# Nanobody edits against a Paracoccaceae helix-turn-helix protein

The target is a helix-turn-helix protein from Paracoccaceae.

Target sequence: MIEYLDLTDATFEELCAHFGYTPKGRPVSTKEAASMADVHPMTFEAYRARGEGPRFFQPPGTRRIWYAEVDVLRWLASGSKLNTSEAAA

Starting nanobody, numbered sequentially along the chain: QVQLQESGGGLVQAGGSLRLSCAASGNTSSILFMGWYRQAPGKEREFVASIFWGGDADYADSVKGRFTISRDNAKNTVYLQMNSLKPEDTAVYYCAVWVSSGYGYGTNYGYWGQGTQVTVSS

The two are predicted to dock like this:
Amino acid sequence: MIEYLDLTDATFEELCAHFGYTPKGRPVSTKEAASMADVHPMTFEAYRARGEGPRFFQPPGTRRIWYAEVDVLRWLASGSKLNTSEAAA
Amino acid sequence: QVQLQESGGGLVQAGGSLRLSCAASGNTSSILFMGWYRQAPGKEREFVASIFWGGDADYADSVKGRFTISRDNAKNTVYLQMNSLKPEDTAVYYCAVWVSSGYGYGTNYGYWGQGTQVTVSS
């Protein structure tokens, strides 16, 4: 049986279950987000510089970048959604 | 949405200390950022200090070594201990909070307190 993976309307809890992610209950750093995506932090920073990564937040006047957990998981799901028809084939 | 209660401002002599508090209430489950900004008359609002959930703190260069930010996660409250105050620290101090609505964050989802006046006399 082939299952179609469609996470468009998945809740945060469903995304966590799908990706095997245990919520921290707080924003995550670039290093943590990169770990969630299984890439090197430098690669993840390159995604951000090109506008290709998850939404991020940088408080005005600071150098600190961080991410909501749900935004990282939804970004990963958007890549998984783009590959869903290939996986289902 | 989020409501902010600031306290602790006042008049103090140079070299003195004040402790500001900001309590966030309402829909606080998705707070991404809590911090302090200030605005002196005729100047732009500027960053003062912020604290990340892991306890890491960021400070403007002008306040490093004199100000300490801390937070109580259980109360969604941030504190700013201001020591060795200078007349140049005179400003309205604003608590700022950014929250996630599940899909977004950024300046459009920011909440600002009403501000608390800090006046440092020479």

All structures and binding changes here are computed by a model, not measured.

## Trial 1

W53Q replaces a tryptophan in the binder's CDR2. The starting design cannot be placed reliably on the target, so W53 has no assignable contacts.

The edit is predicted to be neutral and is not kept. Placement remains uncertain, leaving nothing to interpret structurally.

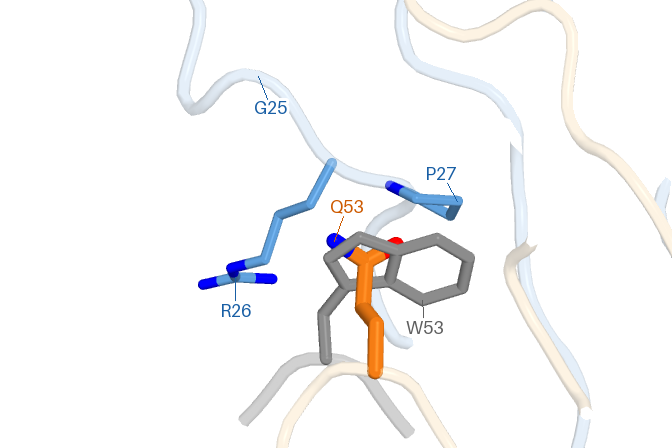
W53Q near target G25, R26 and P27, with the old side chain gray, the new one orange and target residues blue, as in all close-ups. Each close-up shows one of several predicted models, with close polar atoms joined by dashes; the text follows the consensus of the predictions, so the two can differ.

## Trial 2

F33I changes a CDR1 phenylalanine, likewise without assignable contacts.

Predicted affinity is much higher, and this variant becomes the working design. Binder I33 sits against target F57 and W66. A compact, branched side chain probably fits these aromatics better than another ring does.

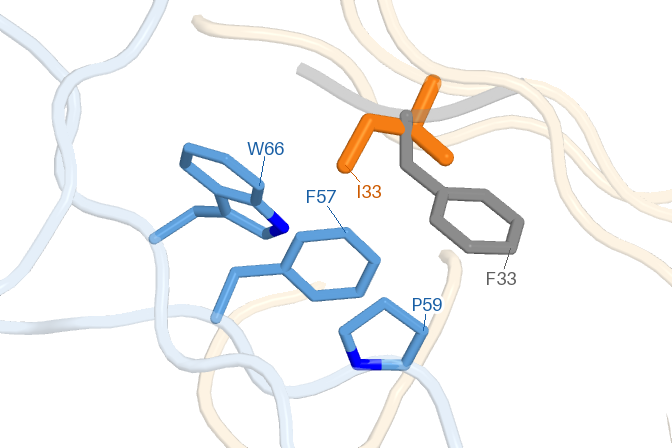
F33I with target F57, P59 and W66.

## Trial 3

D58E lengthens a CDR2 aspartate that contacts target T62 and forms a salt bridge with target R64.

The calculation disfavors the edit, which is dropped. The binding mode becomes uncertain. Since the charge is unchanged, the extra methylene may misplace the carboxylate.

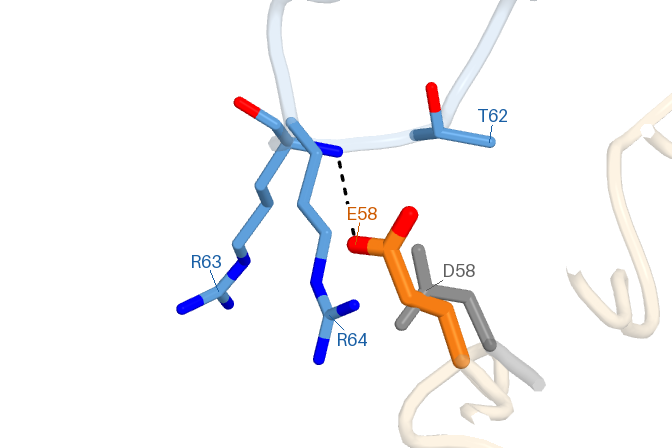
D58E with target T62, R63 and R64.

## Trial 4

Y109M replaces a CDR3 tyrosine resting against target F57 and P60.

The variant ranks far lower and is discarded. No reliable complex emerges. Flexible methionine may support this surface poorly, although that does not establish a need for a ring.

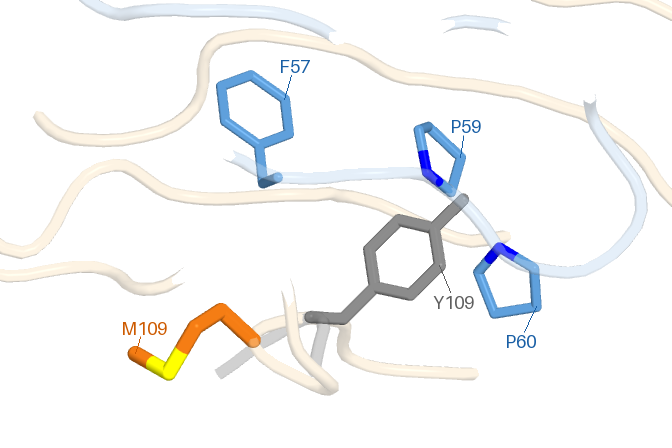
Y109M with target F57, P59 and P60.

## Trial 5

G104S and Y105N alter neighboring CDR3 residues. Binder G104 has no persistent target contact, while Y105 lies against target R55, F56 and D71 and hydrogen-bonds to D71.

Together they are predicted to be strongly deleterious, and neither is kept. The binder's placement is unresolved. Losing the tyrosine's ring and reach, or the glycine's flexibility, could be responsible.

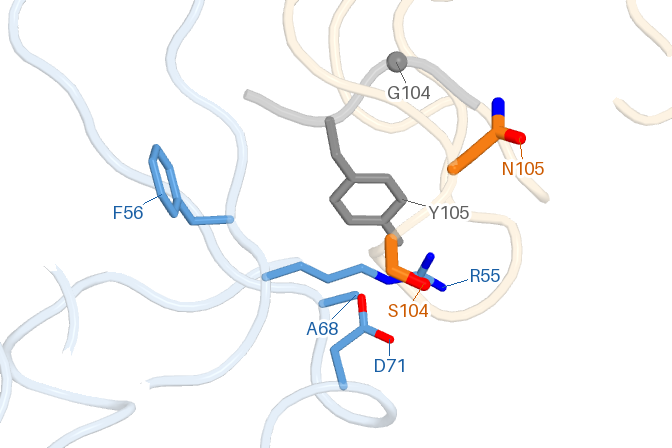
Y105N and G104S overlaid on the earlier design's pose, with target R55, F56, A68 and D71.

## Trial 6

G104K changes only that CDR3 glycine, which has no lasting target partner.

Predicted affinity falls sharply, so glycine stays. The variant has no dependable binding mode. Contacts do not explain this, but the loop may need a backbone conformation that glycine adopts most easily.

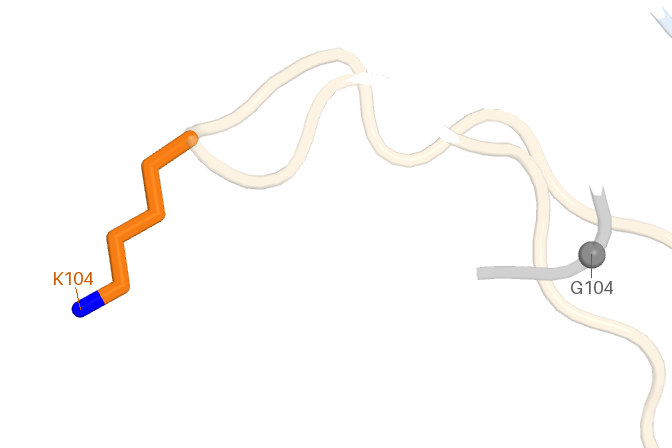
G104K overlaid on the earlier design's pose, with no target residue close enough to draw.

## Trial 7

F52V shrinks a CDR2 side chain that touches target W66.

The calculation favors the edit, and it joins the working design. Binder V52 contacts both P27 and W66 of the target. Binder D56 gains a salt bridge to target R64, while W53 leaves target R26. Less bulk may let CDR2 settle more closely.

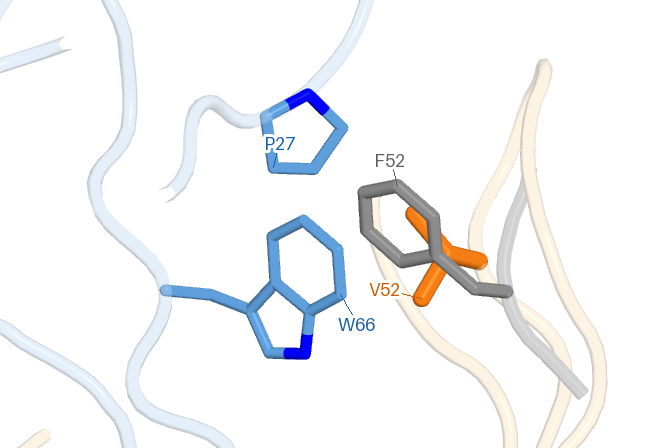
F52V with target P27 and W66.

## Trial 8

D58E is paired with S101G in CDR3. Binder D58 is salt-bridged to target R64, and S101 has no consistent target contact.

The pair ranks lower and is not adopted. E58 touches target T62 and R64 without the bridge, and G101 grazes target R55. Binder L32 and I33 gain target F57 and P59, respectively, but W98 loses target Y67 and A68, and Y105 loses target F56. The missing bridge may contribute, though neither edit is isolated.

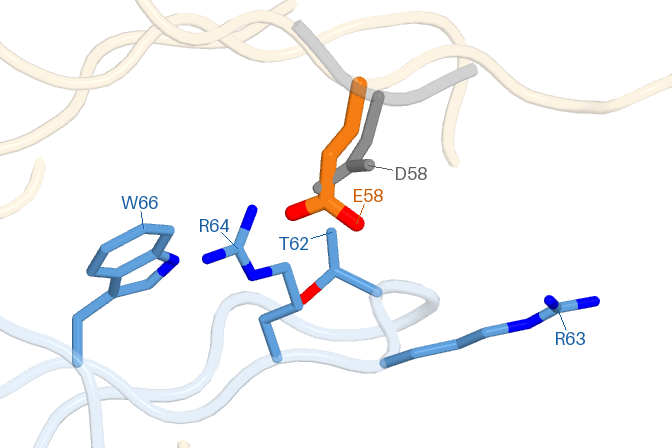
D58E with target T62, R63, R64 and W66.

## Trial 9

D58E is now made alone, at the binder's salt bridge with target R64.

Predicted affinity is lower, and aspartate is retained. E58 instead touches target T62 and hydrogen-bonds to the target's R63 backbone, while binder W53 regains target R26. These contacts apparently do not repay the lost charge pairing here.

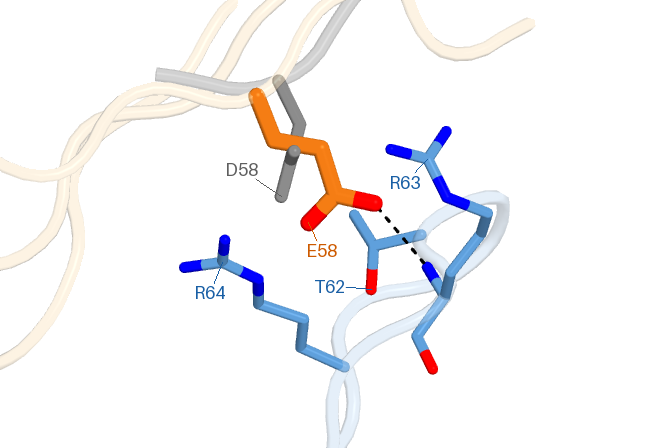
D58E with target T62, R63 and R64.

## Trial 10

V52N and D58E change two CDR2 residues: the valine against target P27 and W66, and the aspartate paired with target R64.

The combination is disfavored by the calculation and set aside. N52 keeps only P27, and E58 again trades the bridge for T62 and the R63 backbone. The binder shifts, with L32, I33 and D56 gaining contacts, W98 losing some, and G106 losing its backbone hydrogen bond to target F56. Polar asparagine may suit W66 poorly, but D58E alone already ranks lower.

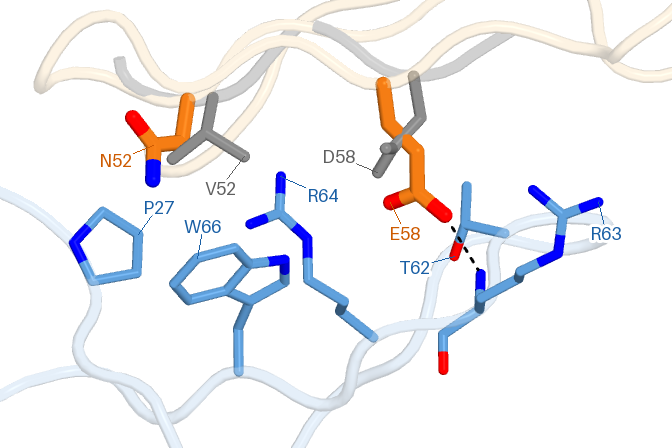
D58E and V52N with target P27, T62, R63, R64 and W66.

## Trial 11

S101G and Y109V both lie in CDR3. Binder S101 lacks a regular target partner, whereas Y109 contacts target F57 and P60.

The pair is predicted to be beneficial, and both edits enter the working design. G101 brushes target R55, and V109 keeps P60. Binder L32 gains target F57, I33 gains target P59, and W98 moves from target Y67 and A68 to P59. Smaller residues may allow closer hydrophobic packing, though neither edit can be credited alone. A ring at 109 is evidently dispensable in this setting.

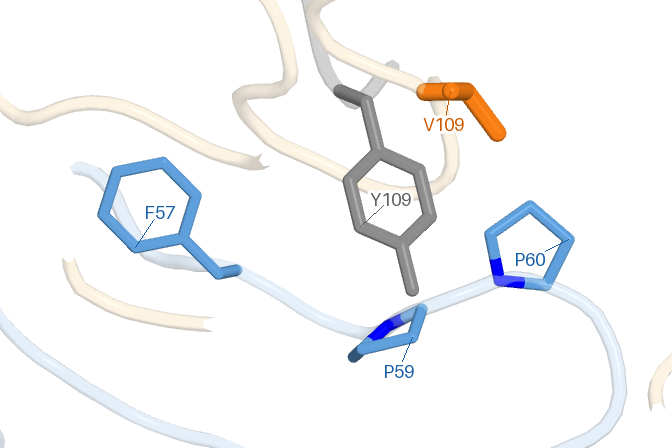
Y109V with target F57, P59 and P60.

## Trial 12

D58E is applied to the updated working design, where binder D58 still pairs with target R64.

The variant ranks about the same and is not carried forward. E58 loses the bridge but contacts target T62 and R64 and hydrogen-bonds to the R63 backbone. Binder T107 loses target Q58. The replacement contacts may compensate here, suggesting that glutamate's cost depends on the surrounding design.

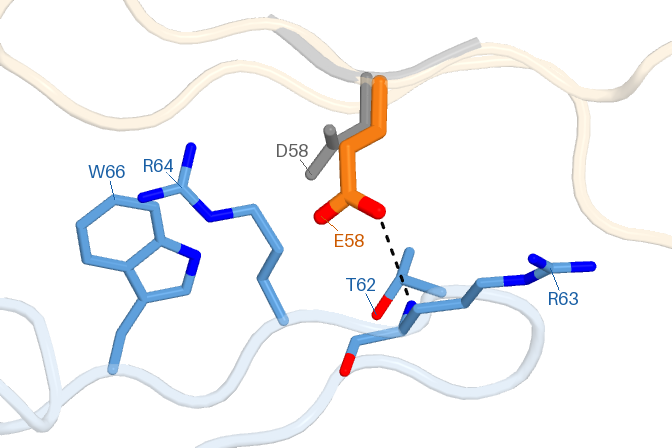
D58E with target T62, R63, R64 and W66.

## Trial 13

Y105H replaces the CDR3 tyrosine that now contacts target R55, F56, F57 and D71, with hydrogen bonds to R55 and D71.

The edit is predicted to be deleterious, so tyrosine remains. H105 touches only R55 and F57 and forms neither hydrogen bond, although binder D58 and W98 gain contacts with target R64 and P60, respectively. Histidine is probably too short to stand in for the phenol.

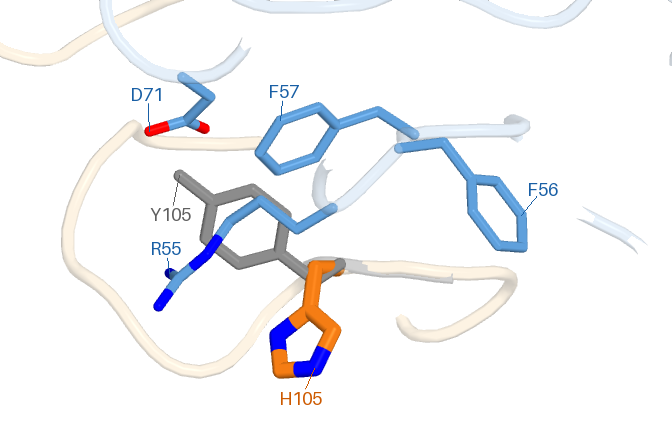
Y105H with target R55, F56, F57 and D71.

## Trial 14

V52F restores the original CDR2 residue where valine meets target P27 and W66.

Predicted affinity drops, and valine stays. F52 keeps both contacts and adds target R26, while binder W53 hydrogen-bonds to the target's G25 backbone. The added contacts do not explain the drop, but the result agrees with trial 7 and suggests that the ring crowds this site.

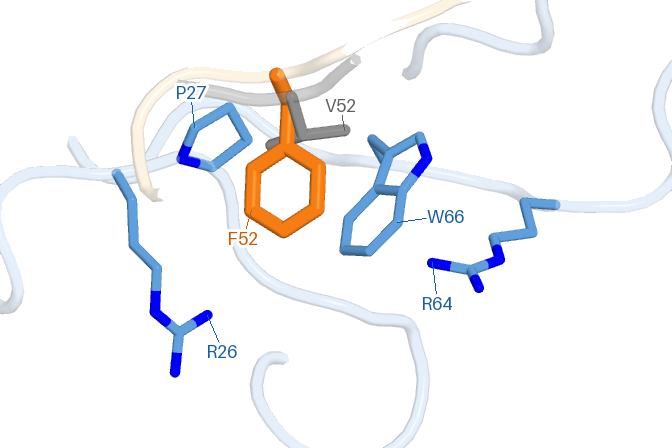
V52F with target R26, P27, R64 and W66.

## Trial 15

T107S removes a methyl group from a CDR3 threonine lying against target Q58.

The calculation finds little difference, and the working design is unchanged. S107 only skims target Q58 and P60. Binder W53 gains a hydrogen bond to the target's G25 backbone, and D58 gains packing against target R64. The methyl seems to contribute little.

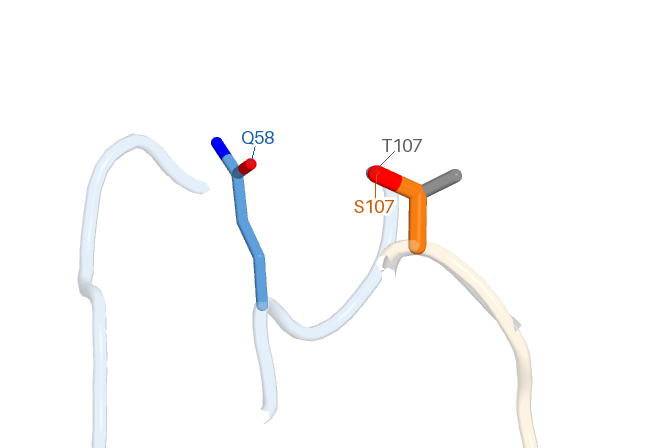
T107S with target Q58.

## Trial 16

G106P replaces a CDR3 glycine whose backbone hydrogen-bonds to the backbones of target F56 and Q58.

The variant ranks much lower and is rejected. P106 makes no sustained target contact. Binder I33 loses target P59, T107 loses target Q58, and Y105 loses its hydrogen bond to target D71, while D58 gains packing against target R64. Proline lacks an amide hydrogen and restricts the backbone, which probably disrupts the pairing and displaces its neighbors.

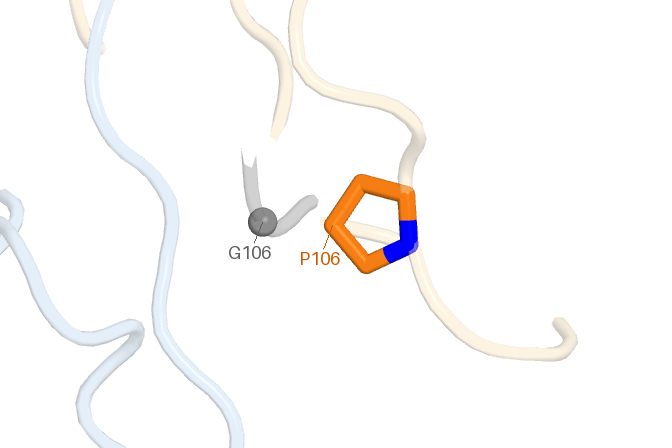
G106P with the old binder overlaid on the new pose and no target residue close enough to draw.

## Final design and what the target favors

The best design comes from trial 11 and carries F33I, F52V, S101G and Y109V. Its predicted affinity is far higher than that of the start, and its interface is modelled with confidence.

Final sequence: QVQLQESGGGLVQAGGSLRLSCAASGNTSSILIMGWYRQAPGKEREFVASIVWGGDADYADSVKGRFTISRDNAKNTVYLQMNSLKPEDTAVYYCAVWVSGGYGYGTNVGYWGQGTQVTVSS

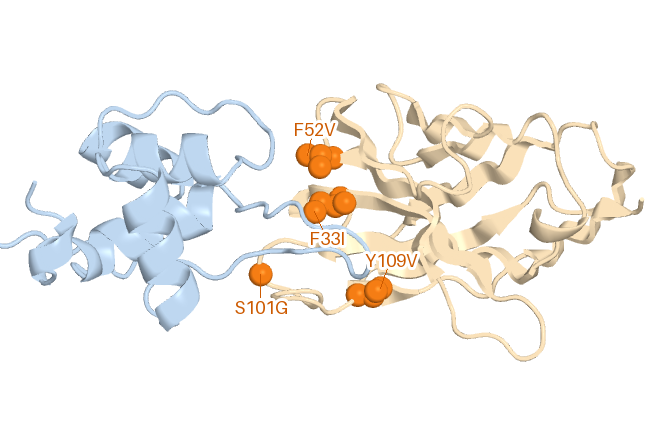
The final complex, with the target pale blue, the binder pale orange and side chains that differ from the start as orange spheres.

The predictions favor hydrophobic coverage of target P27, F57, P59, P60 and W66. Compact, branched residues at binder positions 33 and 52 outperform phenylalanine. Valine at 109 is favored together with G101, whereas methionine at 109 is strongly disfavored in an earlier design. Binder L32, W98 and framework residues Y37 and F47 extend the interface, but were not varied.

In CDR3, the predictions favor Y105 for reaching target R55 and D71, G106 for backbone pairing with target F56 and Q58, and G104, probably for loop shape. Position 107 tolerates threonine or serine. In CDR2, aspartates at 56 and 58 pair with target R64, and glutamate at 58 is at best neutral. The calculations argue against aromatic bulk at binder positions 33 and 52, a shorter side chain at 105, lysine at 104 and proline at 106.